Substitutions in a minibinder against a bifunctional nuclease family protein

The target was a bifunctional nuclease family protein from Planctomycetota, possibly a single domain of it.

Target sequence: MLAEIPVELSKVEIRERSPQQLILLQEIGGERKIPIAIGILEAFEIERKLLGSAAPRPMTHDLMGSILDALDVRLEQIVITDLRDHTFFAALHLRLPDGGTQVIDARPSDAIALAVQKKAPMFALEHVLDKVNQAE

Starting binder sequence: SEEERLRREASALTAEIIARWPSASEEQQDRFVRAMKEVWKMFQSGLPPEERYRRQVEAFKKALQ

Nothing was measured in the laboratory; all structures and effects on binding were computed.

The first variant was Q56E. Binder Gln56, in helix 3, donated a hydrogen bond to target Glu47. With Q56E introduced, the predicted affinity of the binder for the target fell. The glutamate lay against target Leu51 but placed its negative charge near that of Glu47, so an attraction had probably become a repulsion. The starting design remained the reference, the best design so far and the basis of each new variant.

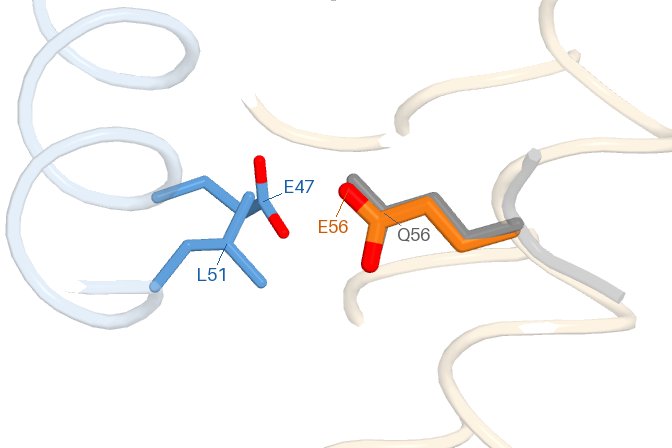
Q56E beside target Glu47 and Leu51, with the old side chain in gray, the new one in orange and target residues in blue. These views use one predicted model apiece and draw its polar contacts as dashes; some don't hold up in repeat predictions, and the text doesn't count them.

I18V shortened binder Ile18 in helix 1, which rested against target Phe44, Glu45 and Met59. For this variant, predicted binding deteriorated sharply. Valine kept Phe44 and Met59 and met target Leu41, but no longer reached Glu45. Being one carbon smaller, it probably filled this largely nonpolar site less completely.

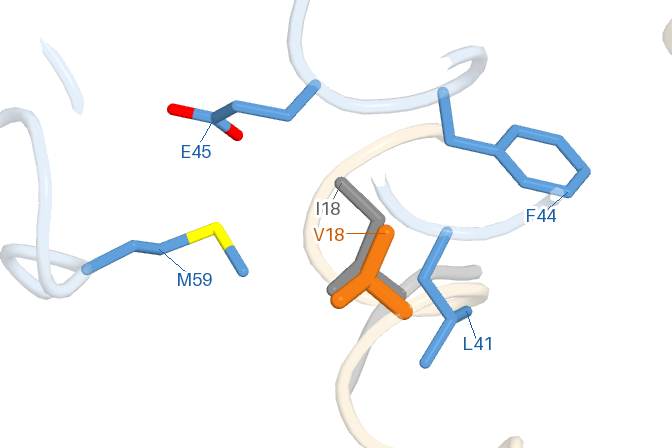
I18V with target Leu41, Phe44, Glu45 and Met59.

S11G removed the side chain of binder Ser11, a helix 1 residue that hydrogen-bonded to the backbone of target Arg48, Ser53 and Ala54 and touched Leu51 and Ala54. Checked in silico, it looked like a major downgrade. Glycine only grazed the target, and binder Arg7 shifted from target Leu51 to Gly52. The hydroxyl had probably anchored the binder where the target's helix gives way to a loop, and glycine may also have loosened helix 1.

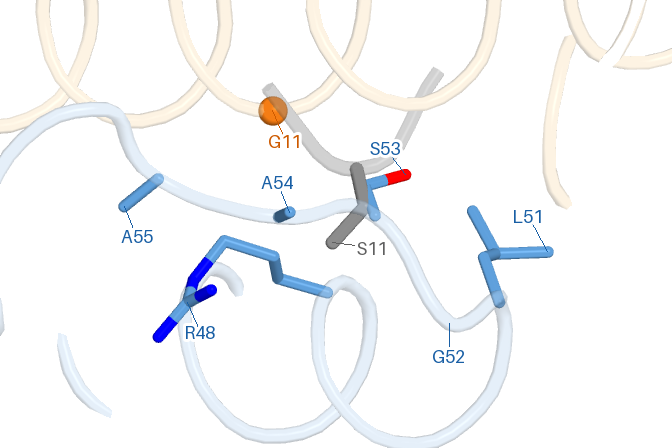
S11G with target Arg48, Leu51, Gly52, Ser53, Ala54 and Ala55.

W21Y exchanged the aromatic ring of binder Trp21, which lay against target Ile40, Leu41 and Phe44 at the end of helix 1. When it was introduced, the modelled complex was much weaker. Tyrosine touched the same residues, so the contacts alone did not explain the loss. The broader tryptophan ring may have covered this hydrophobic patch better.

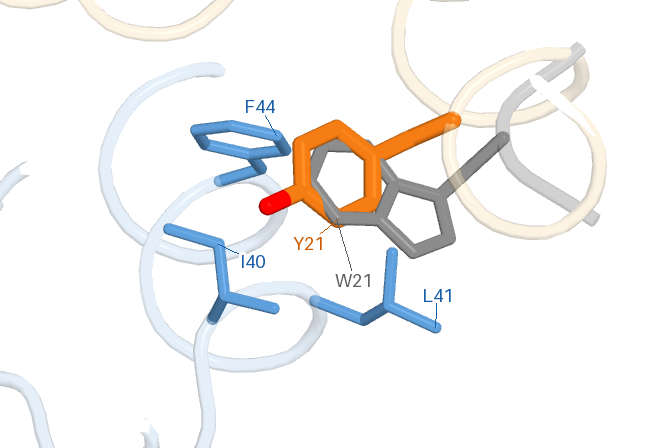
W21Y with target Ile40, Leu41 and Phe44.

M36H altered binder Met36 in helix 2, which contacted target Ile14, Phe44 and Glu47. With histidine in place, the predicted affinity fell. The ring kept these partners, but binder Lys37 and Trp40 lost contact with target Ile14, and binder Val33 moved from target Ile40 to Ile14. A rigid, polar ring probably fitted between Ile14 and Phe44 less well than flexible methionine.

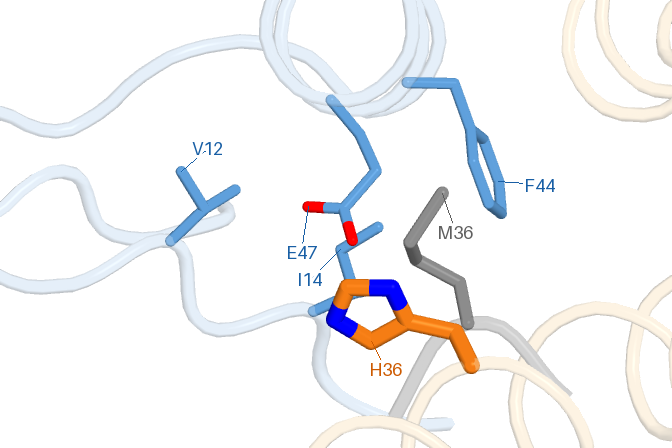
M36H with target Val12, Ile14, Phe44 and Glu47.

F32E put a charge at binder Phe32, a helix 2 residue that only brushed target Phe44. For this variant, predicted binding persisted essentially unchanged. Glutamate made equally little contact, suggesting that the position contributed little directly. Binder Ser11 and Ala15 lost interactions with target Ala54 and Ala55, while binder Trp40 and Phe43 gained contacts elsewhere. The substitution was not carried forward.

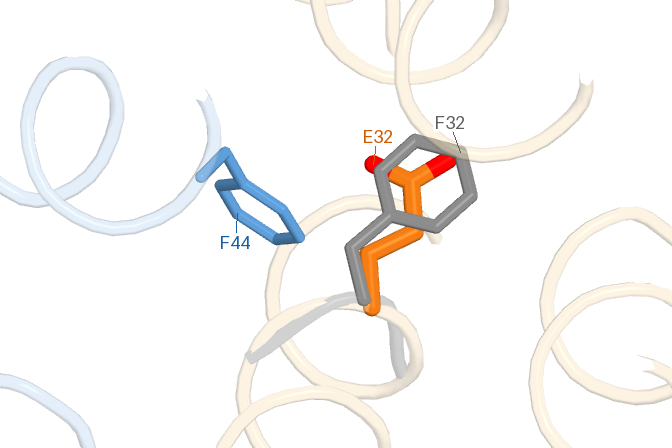
F32E with target Phe44.

T14Y enlarged binder Thr14 in helix 1, which sat against target Phe44 and Arg48 and hydrogen-bonded to Glu47. In silico, the variant looked far poorer than the reference. The binder could not be placed reliably on the target, so no new contacts could be assigned. Tyrosine was probably too bulky for a position so close to the target's helix.

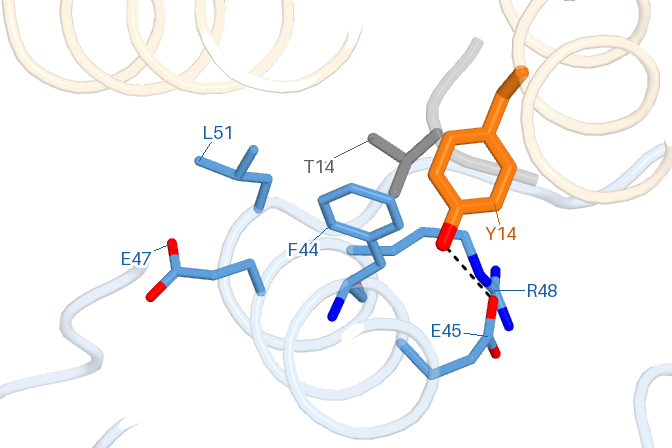
T14Y with target Phe44, Glu45, Glu47, Arg48 and Leu51.

F60T replaced binder Phe60 in helix 3, which made only marginal contact with target Phe44. With this substitution, the complex was predicted to be much weaker. Threonine had no persistent partner on the target, and binder Ser11 lost its contacts with target Leu51 and Ala54. Phenylalanine may have supported the binder's own core, holding the interface helices in position.

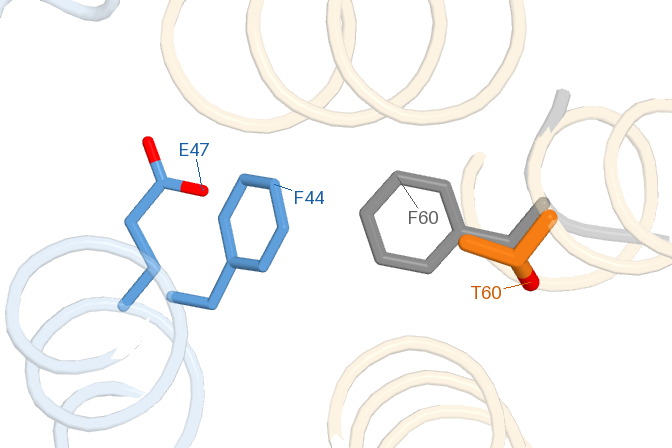
F60T with target Phe44 and Glu47.

A15N added a polar side chain at binder Ala15 in helix 1, which touched target Ala55. With A15N introduced, the computed affinity dropped. Asparagine hydrogen-bonded to target Arg48 and contacted Pro56, but binder Ser11 parted from target Ala54 and binder Trp21 from target Phe44. The new bond apparently did not compensate for a poorer fit along helix 1, or for asparagine's lower helical propensity.

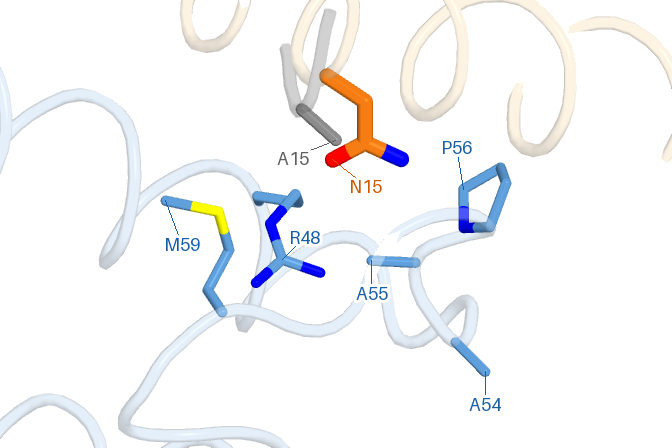
A15N with target Arg48, Ala54, Ala55, Pro56 and Met59.

E2R reversed the charge of binder Glu2, which lay at the start of helix 1 without any lasting target contact. For the E2R variant, predicted binding improved. Arginine also stayed clear of the target, so contacts did not account for the gain. A longer-range electrostatic effect on the acidic target was one possibility. E2R was carried forward as the new reference.

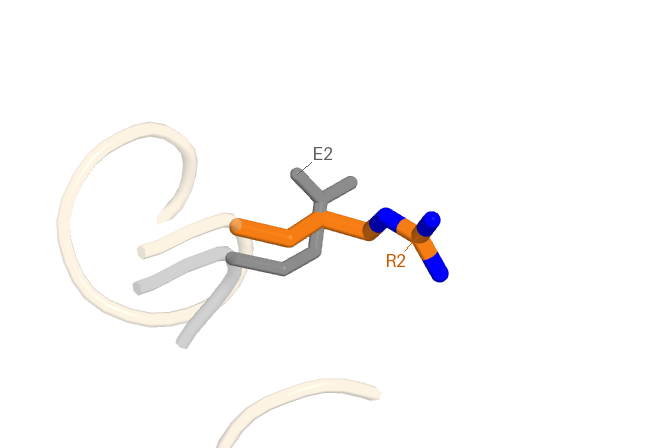
E2R, with no target residue near enough to be shown.

P22Y replaced binder Pro22, at the end of helix 1, which had no stable contact with the target. Checked in silico against the new reference, it looked like a severe downgrade. The model gave no dependable arrangement of the complex, leaving the cause uncertain. Proline restricts the backbone and may have shaped the turn that positioned binder Trp21 and helix 2.

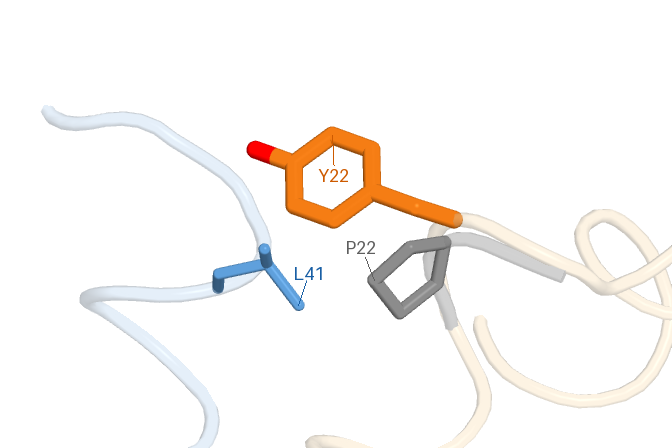
P22Y with target Leu41.

A10M lengthened binder Ala10 in helix 1, which just skimmed target Leu51. When A10M was introduced, the modelled complex was far weaker. Methionine did settle against Leu51, but binder Ser11 lost that contact, and binder Ile18 and Lys37 lost their packing with target Glu45 and Glu16, respectively. The added bulk probably displaced the binder from a closer fit.

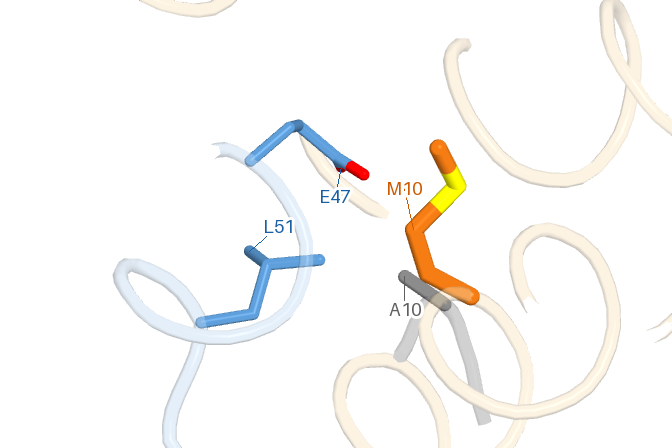
A10M with target Glu47 and Leu51.

M36H was then made on the E2R reference, where binder Met36 still contacted target Ile14, Phe44 and Glu47. The predicted affinity fell steeply. Histidine kept these contacts and added a hydrogen bond to Glu47, but the salt bridge between binder Lys37 and target Glu16 disappeared. Binder Val33 again left target Ile40, suggesting that the ring disturbed the seating of helix 2 in both backgrounds.

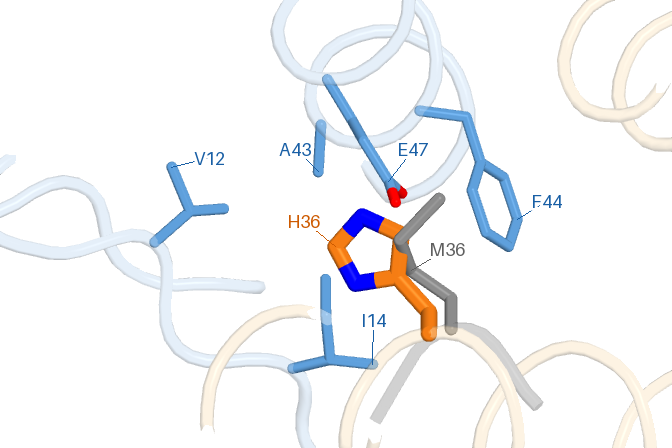
M36H in the E2R background, with target Val12, Ile14, Ala43, Phe44 and Glu47.

T14Y was also repeated on this reference, with binder Thr14 still touching target Phe44 and Arg48 and bonded to Glu47. Predicted binding deteriorated greatly. Once more the binder's position on the target was unresolved, consistent with too little room for an aromatic ring here.

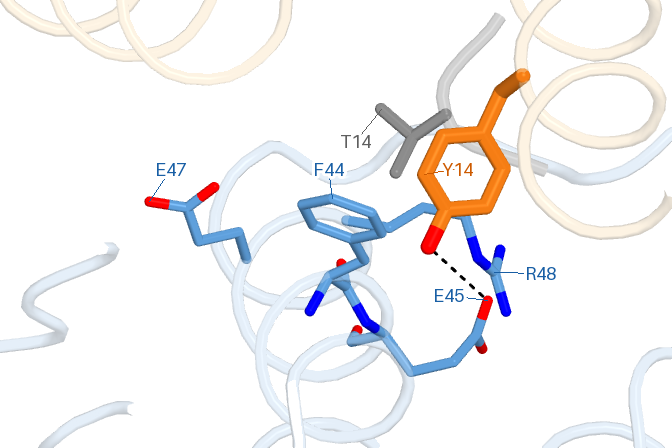
T14Y in the E2R background, with target Phe44, Glu45, Glu47 and Arg48.

I18V was likewise revisited, replacing the binder isoleucine that lay against target Phe44, Glu45 and Met59. In silico, it looked like a large step down. Valine retained Phe44 and Met59 and again fell short of Glu45, with no contact changes elsewhere. This supported the inference that the site needed isoleucine's full reach.

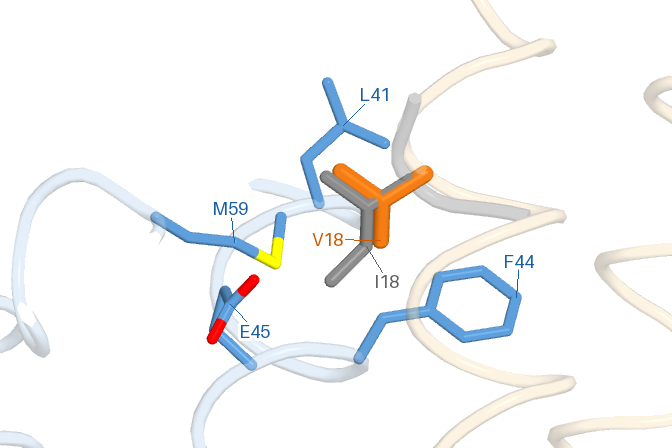
I18V in the E2R background, with target Leu41, Phe44, Glu45 and Met59.

F43R introduced a positive charge at binder Phe43 in helix 2, which had only slight contact with target Leu50. When F43R was introduced, the modelled complex was tighter. Arginine formed a salt bridge with target Glu47 and lay against Leu50, while binder Val39 and Trp40 withdrew from Glu47. Its long side chain probably suited the site by offering both a nonpolar stem for the leucine and a countercharge for the glutamate. The variant, E2R+F43R, became the reference.

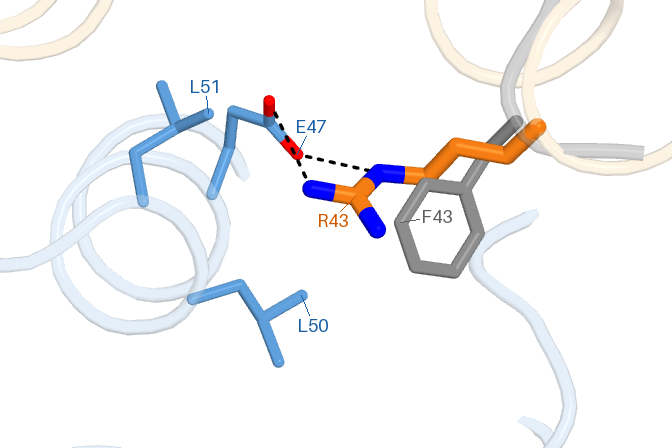
F43R with target Glu47, Leu50 and Leu51.

W40V reduced binder Trp40 in helix 2, which in this reference contacted target Lys11, Val12 and Leu50. With W40V introduced, the predicted affinity held roughly steady. Valine touched target Glu47 instead, binder Gln56 lost its hydrogen bond to that residue, and binder Ala15 gained contact with target Met59. The tryptophan's contacts were apparently dispensable or offset in this background. The reference was left unchanged.

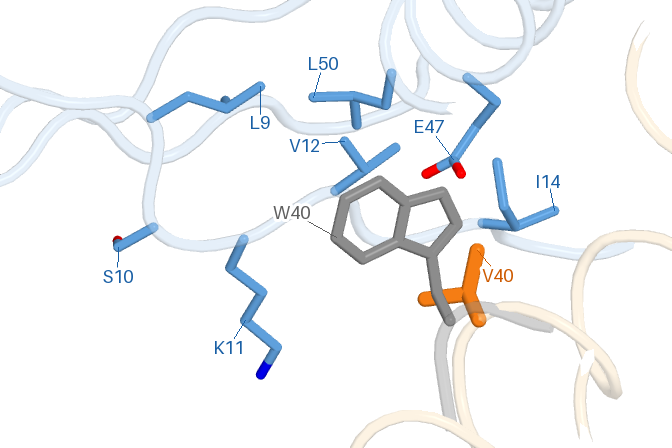
W40V with target Leu9, Ser10, Lys11, Val12, Ile14, Glu47 and Leu50.

R34N shortened and neutralized binder Arg34 in helix 2, which lay against target Glu16. For the R34N variant, predicted binding deteriorated. Asparagine hardly reached Glu16, and binder Val33 also lost contact with it. A long, positive side chain probably suited this acidic loop residue better. The substitution was not kept.

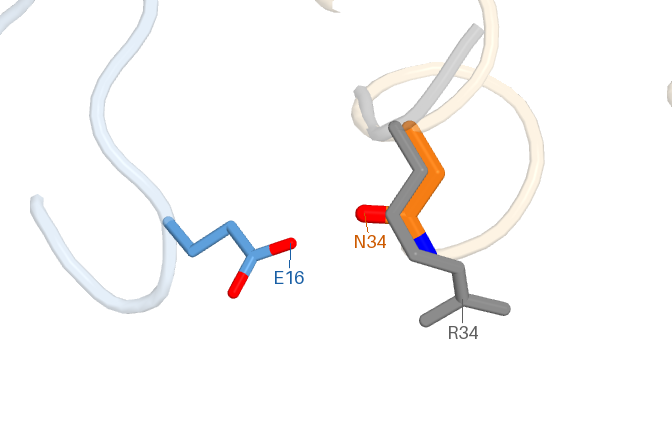
R34N with target Glu16.

The best design overall was E2R+F43R, which had a confidently modelled interface and was predicted to bind far better than the starting design.

Final binder sequence: SREERLRREASALTAEIIARWPSASEEQQDRFVRAMKEVWKMRQSGLPPEERYRRQVEAFKKALQ

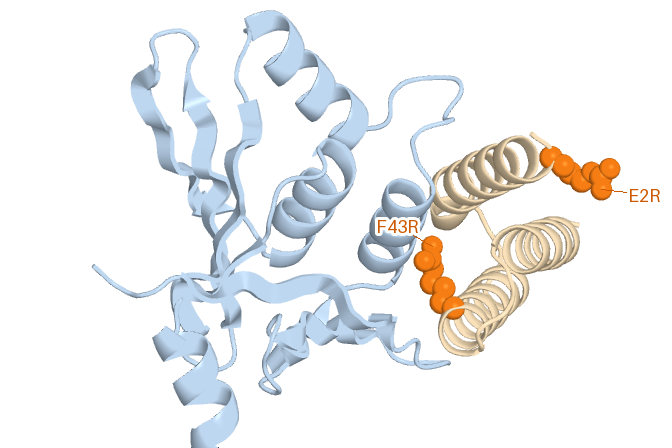
The final complex, with the target in pale blue, the binder in pale orange and the substituted side chains of E2R+F43R as orange spheres.

Overall, the predictions favored close nonpolar packing around target Ile40, Leu41, Phe44 and Met59, with Ile14 alongside. On the binder, this meant a full-length isoleucine at 18, a broad tryptophan ring at 21 and a flexible methionine at 36. Near target Arg48 and Leu51 and the loop that follows, they favored small binder side chains: alanine at 10 and 15, threonine at 14, and a serine at 11 able to hydrogen-bond to the target backbone.

At the target's acidic residues, the predictions favored positive or hydrogen-bond-donating partners. Binder Arg43 and Gln56 served target Glu47, while binder Arg34 and Lys37 served target Glu16, although Lys37 was never varied. Binder Pro22, Phe60 and Arg2 were preferred despite little or no target contact, whereas positions 32 and 40 each tolerated the substitution tried. The predictions argued against a negative charge beside target Glu47, added bulk at binder positions 10, 14 and 15, and smaller or more polar replacements in the hydrophobic contacts around target Phe44, even when a replacement made a new hydrogen bond.